# Mutating a minibinder against a four helix bundle protein

The target is a four helix bundle protein from a Deltaproteobacteria bacterium.

Target sequence: MLRVYWVSLEVVAELRPVIARIERHDRDLARQTKKASTSVPLNIAEGSFAHGGHRRERYQTACSSMRETMACCHAAEAAGYEPRVAEGTYAKMREVIGTLVNNLKR

Starting binder, a 68-residue minibinder: MTKEEVLEKAEELMEELKKSGDPDKFLVPMARFLVYANLNVDQDFAKKILDPIRNTFEKLEKKKKEKS

Backbone model:
């Protein structure tokens, strides 16, 4: 889990200019993207202290938040807002999701 | 908050982290601080803060595990 805590923070940093580009066209989508992306590292951190149902709940929230972040980025692309999300940033998002999903299967 | 104030906070956080016998207690406050710095200061500045804090944390985690 510690690796994806740091990877999720890298995603937050890389999405700052993306969110700024979305905001030029759609303030609500930019706000949604910001809230979803920043939720991920916070819930991973909270889950690190938790066990059982509380740990599961936090990791589930982190996973759904990163999926929402990806969906917001794809929505911005489809709308023509040109968010310019790097493929490496998408790869990091997929790594975080995959690690959380694998952890939740245990 | 100014860039100088953010840098001072980063140094304070690293000092508290180094004093701690339990670095994992800082995962939440570190994330909150780094997200704030990224959103409100400068992405390059936040990233420059991110790497030193991560390196300090990982060194402390390694020392913690070597005692077990």
């Amino acid at each position: 889990m510690l690796r994806v805590y740091w990877v999720s923070l890298e995603v937050v940093a890389e999405l700052r200019p993306v969110i700024a580009r979305i905001e030029r066209h759609d303030r609500d989508l930019a706000r949604q993207t910001k809230k979803a992306s920043t939720s991920v590292p916070l819930n991973i951190a909270e889950g690190s202290f938790a066990h059982g149902g509380h740990r599961r709940e936090r990791y589930q929230t982190a996973c759904s938040s990163m999926r929402e972040t990806m969906a917001c980025c794809h929505a911005a692309e489809a709308a023509g807002y040109e968010p310019r999300v790097a493929e490496g940033t998408y790869a990091k998002m997929r790594e975080v999701i995959g690690t959380l999903v694998n952890n939740l299967k245990r | 908050m100014t860039k100088e104030e953010v840098l001072e906070k980063a140094e304070e956080l690293m000092e508290e982290l180094k004093k701690s016998g339990d670095p994992d207690k800082f995962l939440v406050p570190m994330a909150r601080f780094l997200v704030y710095a990224n959103l409100n200061v400068d992405q390059d500045f936040a990233k420059k803060i991110l790497d030193p804090i991560r390196n300090t944390f990982e060194k402390l985690e390694k020392k913690k595990k070597e005692k077990s």

The complexes and binding effects described here all come from structure-based computation; none has been measured.

## Mutant 1: N38F/L50Y

Both mutations face the target. N38, on the binder's helix 2, packs on the target's V12, A13 and R16; its side chain hydrogen-bonds to the backbone of V12 and its own backbone to R16. L50, on helix 3, packs on the target's W6 and L9.

Variant N38F/L50Y is predicted to behave as an improved binder, by a plain margin, and it becomes the reference. F38 now lies against the target's L9 and A13 and keeps the backbone hydrogen bond to R16, though the asparagine's side-chain bond is gone. Y50 packs on W6 and E10 and hydrogen-bonds to E10. A likely reason is that the two aromatic rings add nonpolar contact while the tyrosine's hydroxyl gives E10 a polar partner. The mutations arrive together, so their shares can't be separated.

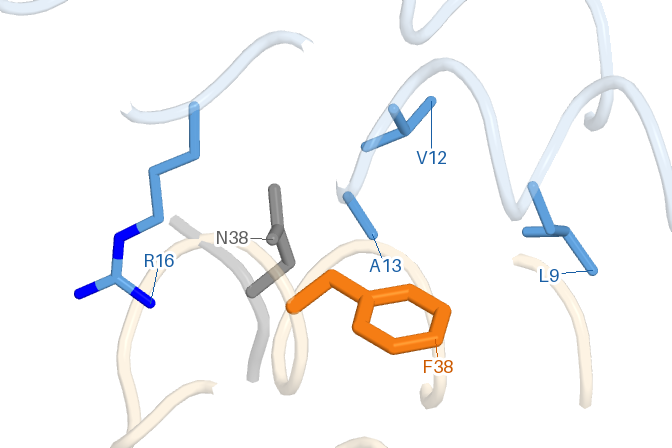
N38F near the target's L9, V12, A13 and R16, with the old side chain in gray, the new one in orange and the target's residues in blue. Throughout, dashed lines are the polar contacts of just the one model drawn; the text follows the consensus of the predictions, so the two can differ.

## Mutant 2: K25F/Q43W

K25 sits near the start of the binder's helix 2, only just within reach of the target's F49. Q43, at the beginning of helix 3, packs on the target's R16.

The K25F/Q43W variant's predicted binding to the target falls far below the reference, which stays as it was. F25 finds no lasting contact with the target. W43 leaves R16 and rests on A13 instead. The likelier source of trouble is Q43W, since it trades a polar amide for a bulky, mostly nonpolar ring and gives up the contact with R16, but the pair was not split.

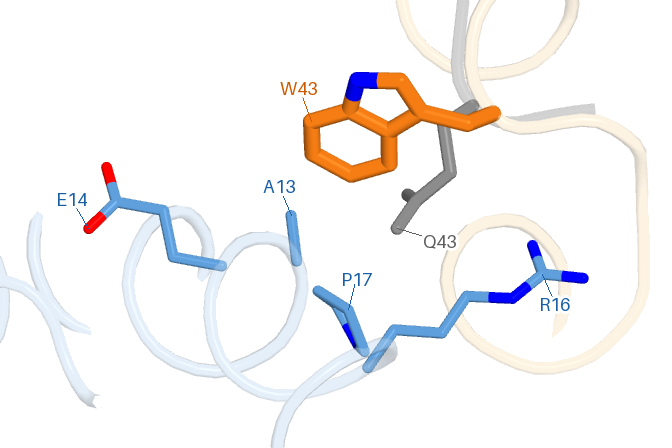
Q43W with the target's A13, E14, R16 and P17.

## Mutant 3: D24V/P52S

Neither residue does much at the interface. D24, at the front of the binder's helix 2, grazes the target's F49, and P52, on helix 3, has no lasting contact with the target.

Where D24V/P52S is made, this binder's predicted affinity climbs by a plain margin, and the double mutant becomes the new reference, now carrying N38F, L50Y, D24V and P52S. V24 still only grazes F49, and S52 touches nothing on the target. The changes appear elsewhere: M30 packs on the target's Y5 and W6, Y50 adds L9, and R54 no longer sits close to the like-charged R3. The direct contacts of the mutated residues don't explain the gain, and neither mutation can be credited alone.

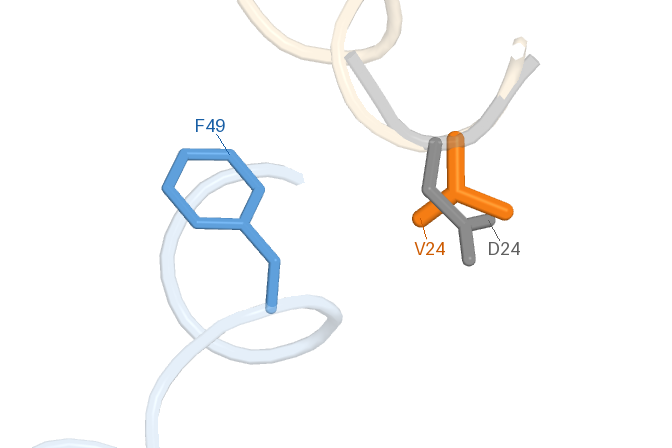
D24V beside the target's F49.

## Mutant 4: V28F/A31V

Both residues are on the binder's helix 2. V28 packs on the target's A45, E46 and F49. A31 packs on the target's Y5, and its backbone hydrogen-bonds to that same residue.

Upon V28F/A31V, the complex with the target is predicted to form much less readily, so the reference stands. F28 keeps its old neighbors and adds L42, while V31 packs on L9, P41, L42 and A45. Yet V31 has lost Y5 altogether, the backbone hydrogen bond from L27 to Y5 is gone too, and M30 no longer packs on Y5. My inference is that the extra bulk disturbs how helix 2 sits against Y5, and that the added nonpolar contact doesn't make up for the lost hydrogen bonds.

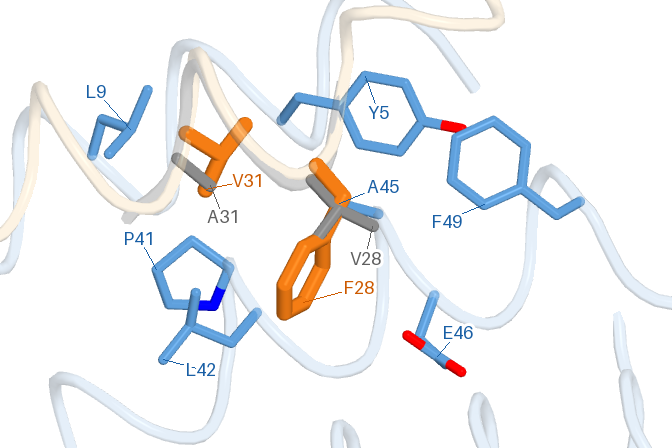
A31V and V28F with the target's Y5, L9, P41, L42, A45, E46 and F49.

## Mutant 5: V41A/K47R

V41 lies in the loop between the binder's helices 2 and 3, where its backbone hydrogen-bonds to the target's R16. K47, on helix 3, has no lasting contact with the target.

When V41A/K47R is introduced into the reference, predicted binding to the target is left essentially unchanged, and the reference is kept. A41 makes the same backbone hydrogen bond to R16, and R47 stays clear of the target just as the lysine did. That fits the chemistry: the contact at 41 belongs to the backbone, so trimming the side chain costs little, and K47R preserves the positive charge.

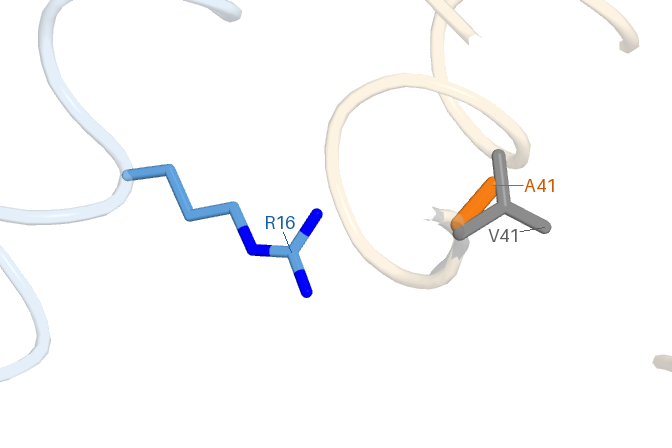
V41A next to the target's R16.

## Mutant 6: V35I/V41A

V41A returns, this time with V35I. V35 is on the binder's helix 2 and packs on the target's T38; V41 again offers its backbone to R16.

Here's my read on V35I/V41A: probably no real difference in predicted affinity, so the reference stays. I35 reaches further than valine, touching L9, P41 and L42 as well as T38, and A41 holds its hydrogen bond to R16. Meanwhile Y50 loses its packing on L9. The isoleucine's gain in nonpolar contact may simply be offset by that loss.

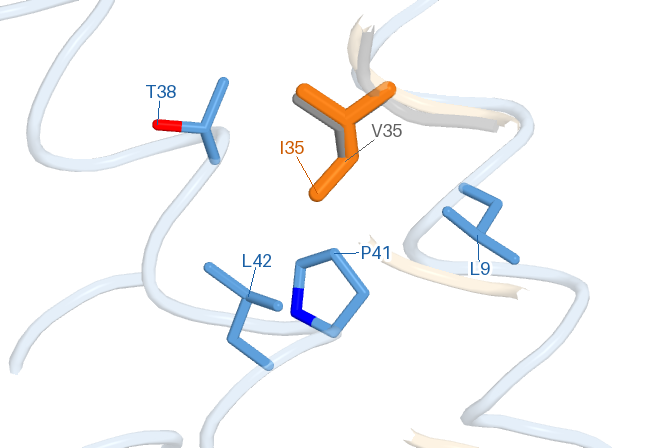
V35I with the target's L9, T38, P41 and L42.

## Mutant 7: L7T/V35I

V35I is tried again, now beside L7T. L7 is on the binder's helix 1, without lasting contact with the target, and V35 packs on T38 as before.

Variant L7T/V35I is predicted to behave as a binder equivalent to the reference, which is retained. I35 packs on the target's T38, P41 and L42, T7 remains away from the interface, and Y50 again gives up L9. Valine and isoleucine are both nonpolar and close in size, which probably explains why this spot tolerates either.

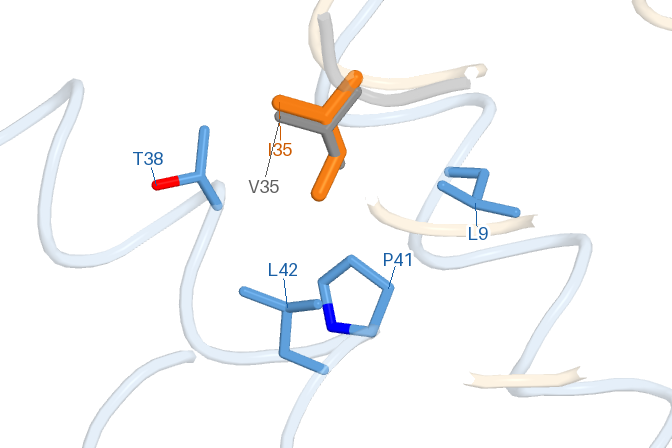
V35I with the target's L9, T38, P41 and L42, here in the L7T background.

## Mutant 8: L34F/L39F

Two leucines on the binder's helix 2 become phenylalanines. L34 packs on the target's L9. L39 packs on V12 and K34, and its backbone hydrogen-bonds to R16.

The L34F/L39F variant's predicted binding to the target lags far behind the reference, which remains in place. The model can't settle on a reliable arrangement for this complex, so there are no new contacts to interpret. One plausible reason is size: two larger, stiffer rings may not fit where the leucines did. Which of them matters more is unknown.

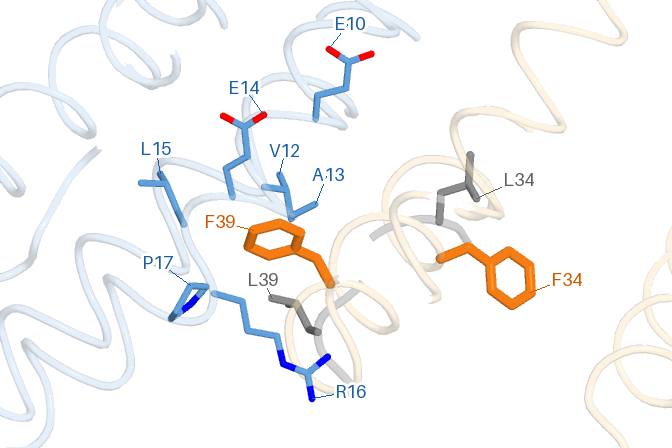
L34F and L39F laid onto the earlier design's pose, with the target's E10, V12, A13, E14, L15, R16 and P17.

## Mutant 9: V6I/K25E

V6 is on the binder's helix 1 and has no lasting contact with the target. K25, on helix 2, has none either in the current reference.

Where V6I/K25E is made, this binder's predicted affinity is preserved, and the reference carries on unchanged. I6 stays away from the target. E25 now packs on the target's F49, but the new contact brings no visible benefit. It lies at the edge of the interface, where even a reversal of charge seems to matter little.

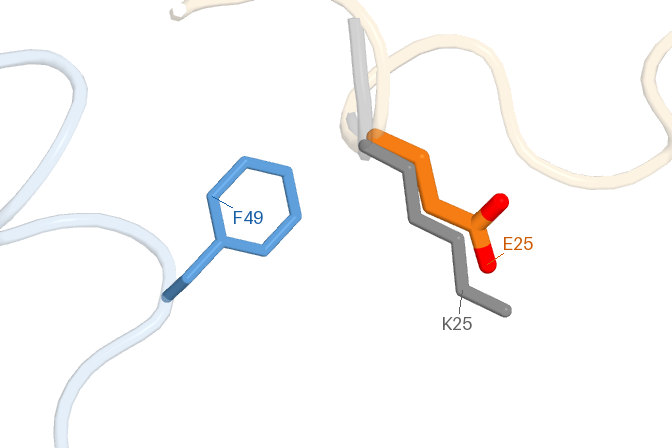
K25E beside the target's F49.

## Mutant 10: A37G/Y50N

A37, on the binder's helix 2, only brushes the target's R16. Y50, on helix 3, is far busier: it packs on W6, L9 and E10, and its side chain hydrogen-bonds to both E10 and the backbone of W6.

Upon A37G/Y50N, the complex is predicted to form much less readily, and the reference is kept. N50 has only faint contact with W6 and L9, and both hydrogen bonds are gone. G37 still brushes R16, while L39 loses its backbone hydrogen bond to R16 and Q43 its packing there. The shorter asparagine, lacking an aromatic ring, probably can't replace the tyrosine, though glycine's added helix flexibility could contribute.

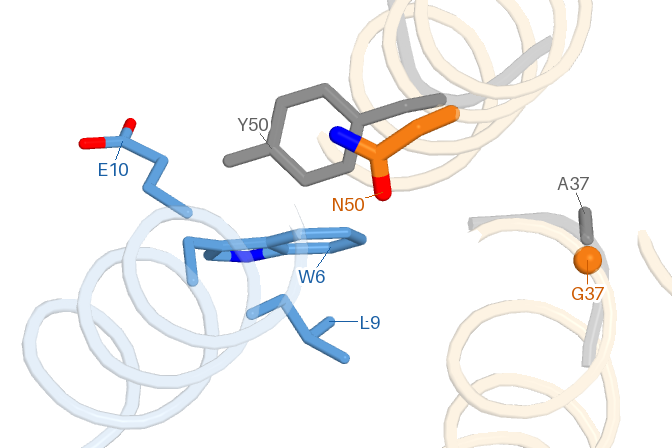
Y50N and A37G with the target's W6, L9 and E10.

## Mutant 11: L34E/F38I

L34 and F38 share the binder's helix 2, and both lean on the target's L9. F38 also packs on A13 and hydrogen-bonds to R16 through its backbone.

When L34E/F38I is introduced into the reference, predicted binding is weakened severely, so the reference holds. E34 still touches L9. I38 keeps A13 and the backbone hydrogen bond but exchanges L9 for V12. Nearby, M30 loses Y5, and L39 loses both V12 and its hydrogen bond to R16. A negative charge set against a leucine is a poor match and a reasonable suspect, but F38I may share the blame.

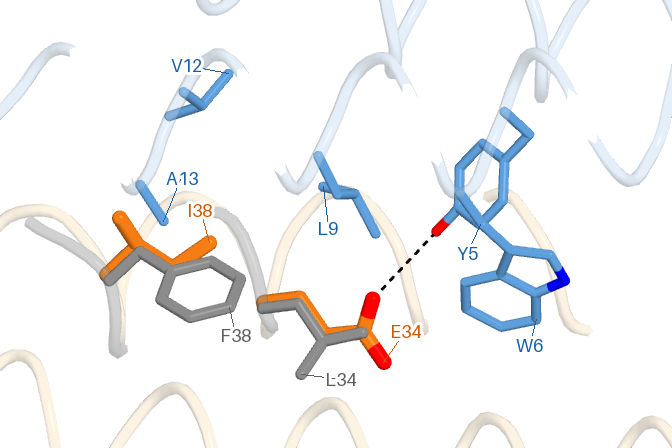
F38I and L34E with the target's Y5, W6, L9, V12 and A13.

## Mutant 12: F38Y/V41S

F38 packs on the target's L9 and A13 from the binder's helix 2, with its backbone hydrogen-bonded to R16. V41, in the loop, makes only its backbone hydrogen bond to R16.

Here's my read on F38Y/V41S: probably a loss in predicted affinity, plain rather than large, and the reference stays. Y38 keeps A13 and the bond to R16 but loses L9. S41 holds its own bond. Around them, L39 drops V12 and its hydrogen bond to R16, and Q43 comes off R16. The tyrosine's added hydroxyl may suit this nonpolar spot poorly, though V41S was changed at the same time.

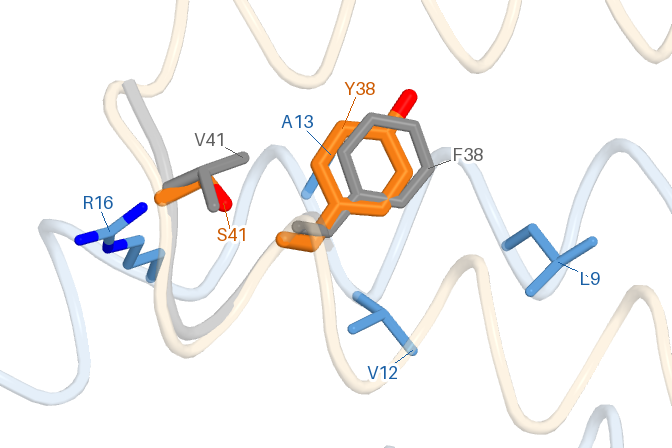
F38Y and V41S with the target's L9, V12, A13 and R16.

## Mutant 13: L27H/R54E

L27, on the binder's helix 2, packs on the target's L2, Y5 and A45, and its backbone hydrogen-bonds to Y5. R54, on helix 3, packs on W6 and forms a salt bridge with E10.

Variant L27H/R54E is predicted to behave as a badly compromised binder, and the reference is retained. No dependable arrangement of the complex emerges, so the new side chains can't be placed. Charge offers a simple explanation: R54E would turn an attraction to the target's E10 into a repulsion. L27H also puts a more polar group among nonpolar neighbors, and the two effects can't be separated.

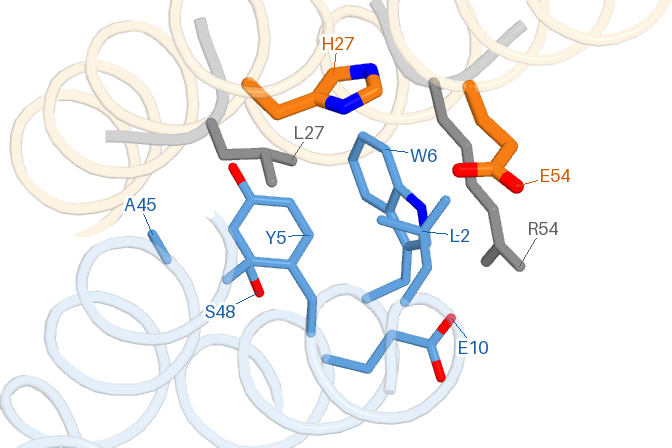
L27H and R54E laid onto the earlier design's pose, with the target's L2, Y5, W6, E10, A45 and S48.

## Mutant 14: A31M/Q43L

A31, on the binder's helix 2, packs on the target's Y5 and hydrogen-bonds to it through its backbone. Q43, on helix 3, packs on R16, and its side chain hydrogen-bonds to the backbone of A13.

The A31M/Q43L variant's predicted binding to the target drops far below the reference, which doesn't change. M31 gathers contacts with Y5, W6, L9 and A45, yet the backbone hydrogen bonds from both 31 and L27 to Y5 are missing. L43 stays on R16 but can't replace the glutamine's side-chain hydrogen bond. Lost hydrogen bonds probably outweigh the extra nonpolar contact, with both mutations implicated.

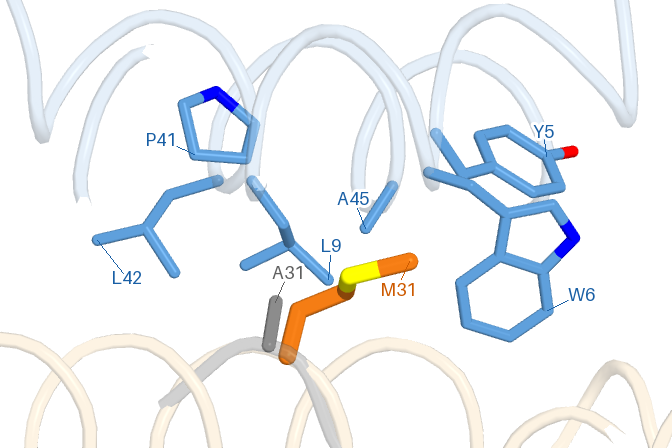
A31M with the target's Y5, W6, L9, P41, L42 and A45.

## Mutant 15: L39A/R54Y

L39, on the binder's helix 2, packs on the target's V12 and K34 and hydrogen-bonds to R16 through its backbone. R54 packs on W6 and pairs with E10.

Where L39A/R54Y is made, this binder's predicted affinity slips by a plain margin, and the reference remains. A39 has only slight contact with R16 and K34. Y54 still packs on W6, but the salt bridge is gone, and F38 and Y50 both come away from L9. The smaller alanine and the missing positive charge each offer a sensible reason, and nothing here ranks them.

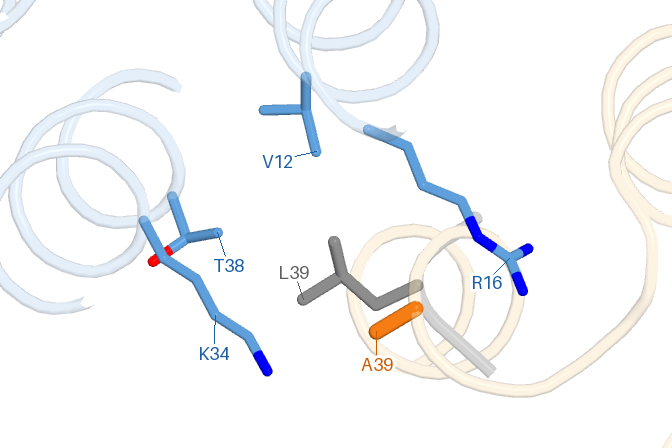
L39A with the target's V12, R16, K34 and T38.

## Mutant 16: A31Y/E58P

A31 makes its usual packing and backbone hydrogen bond with the target's Y5. E58, further along the binder's helix 3, barely reaches W6.

Upon A31Y/E58P, the complex is predicted to form much less readily, so the reference is kept. The model gives no trustworthy placement for either new residue. Proline within a helix tends to disrupt it, and tyrosine is far larger than the alanine it replaces, so either mutation could be responsible.

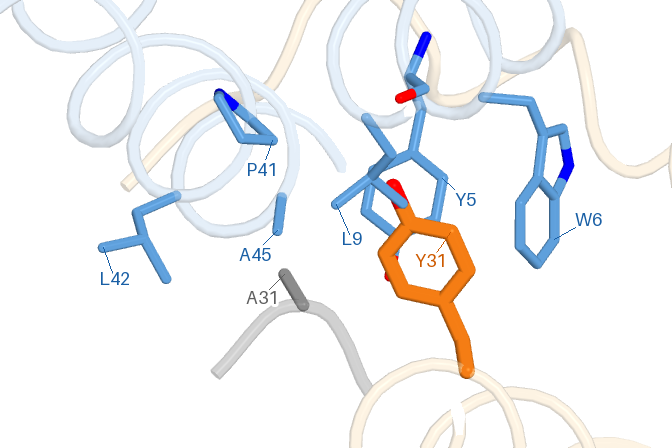
A31Y laid onto the earlier design's pose, with the target's Y5, W6, L9, P41, L42 and A45.

## Mutant 17: A31Q/R54I

A31 again starts from its contacts with the target's Y5, and R54 from its packing on W6 and salt bridge with E10.

When A31Q/R54I is introduced into the reference, predicted binding to the target is greatly weakened, and the reference stands. The modelled complex is too uncertain to read contacts from. Isoleucine carries no charge, so it can't form the salt bridge with E10; the longer, polar glutamine at 31 may add to the damage.

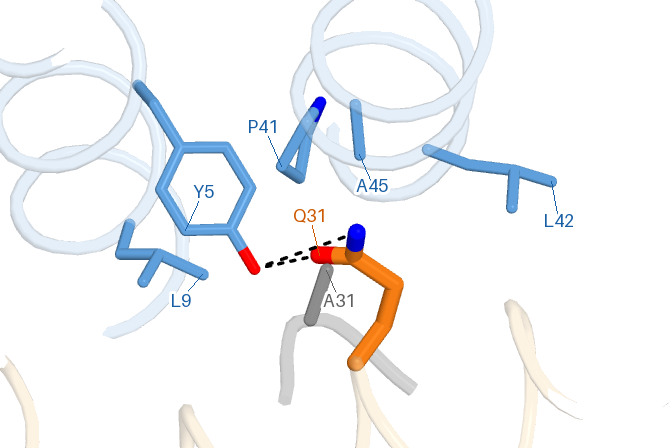
A31Q with the target's Y5, L9, P41, L42 and A45.

## Mutant 18: L27R/A37N

L27 packs on the target's L2, Y5 and A45 and hydrogen-bonds to Y5 through its backbone. A37, further along the same helix of the binder, just brushes R16.

Here's my read on L27R/A37N: probably a large loss in predicted affinity, leaving the reference as it was. Once more the model finds no reliable pose. A charged arginine is a poor substitute for leucine among mostly nonpolar neighbors, which may be the main problem, but A37N wasn't tested separately.

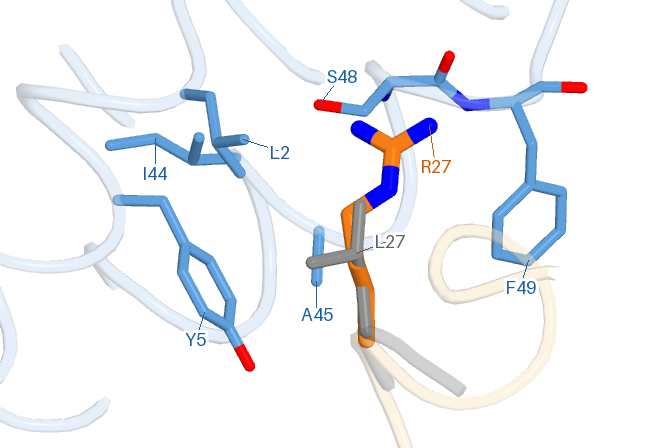
L27R laid onto the earlier design's pose, with the target's L2, Y5, I44, A45, S48 and F49.

## The final design

The best design overall is the reference set by mutant 3, which carries N38F, L50Y, D24V and P52S. It is predicted to bind far better than the starting binder, and its modelled interface is confident.

Final binder sequence: MTKEEVLEKAEELMEELKKSGDPVKFLVPMARFLVYAFLNVDQDFAKKIYDSIRNTFEKLEKKKKEKS

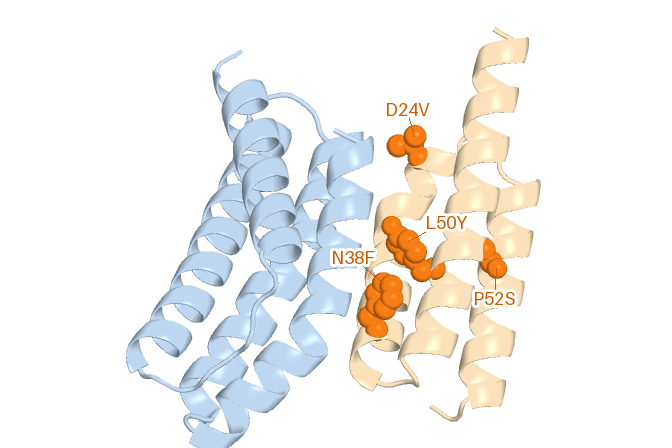
The whole final complex, with the target in pale blue, the binder in pale orange and the side chains that differ from the start as orange spheres.

## What this target wants from a binder

The predictions favor a binder whose helix 2 lies closely along the target, with helix 3 supplying polar and charged partners beside it.

On helix 2, position 27 looks best as leucine, set among the target's L2, Y5 and A45; histidine and arginine both appear in heavily weakened mutants. Position 31 favors small alanine, which keeps its backbone bonded to Y5. Valine, methionine, tyrosine and glutamine all accompany large losses, even where they gain contacts. Leucine is the safest choice at 34, against L9, and at 39, near V12 and K34. Position 38 favors phenylalanine over the isoleucine and tyrosine tried there, while 35 accepts valine or isoleucine.

On helix 3, tyrosine at 50 combines an aromatic ring with hydrogen bonds to E10 and the backbone of W6. Arginine at 54 answers the negative charge of E10, and glutamine at 43 offers a side-chain hydrogen bond to the backbone of A13. In the loop, position 41 works mainly through its backbone, so alanine serves as well as valine.

What the predictions advise against is extra bulk at 31, charge among the nonpolar contacts at 27 and 34, and loss of the positive charge at 54. Added contact alone is a poor guide, since several weakened mutants gain it while losing hydrogen bonds. Because every mutant pairs two mutations, these preferences are well-supported suspicions rather than isolated effects, and the benefit of D24V/P52S remains unexplained by direct contacts.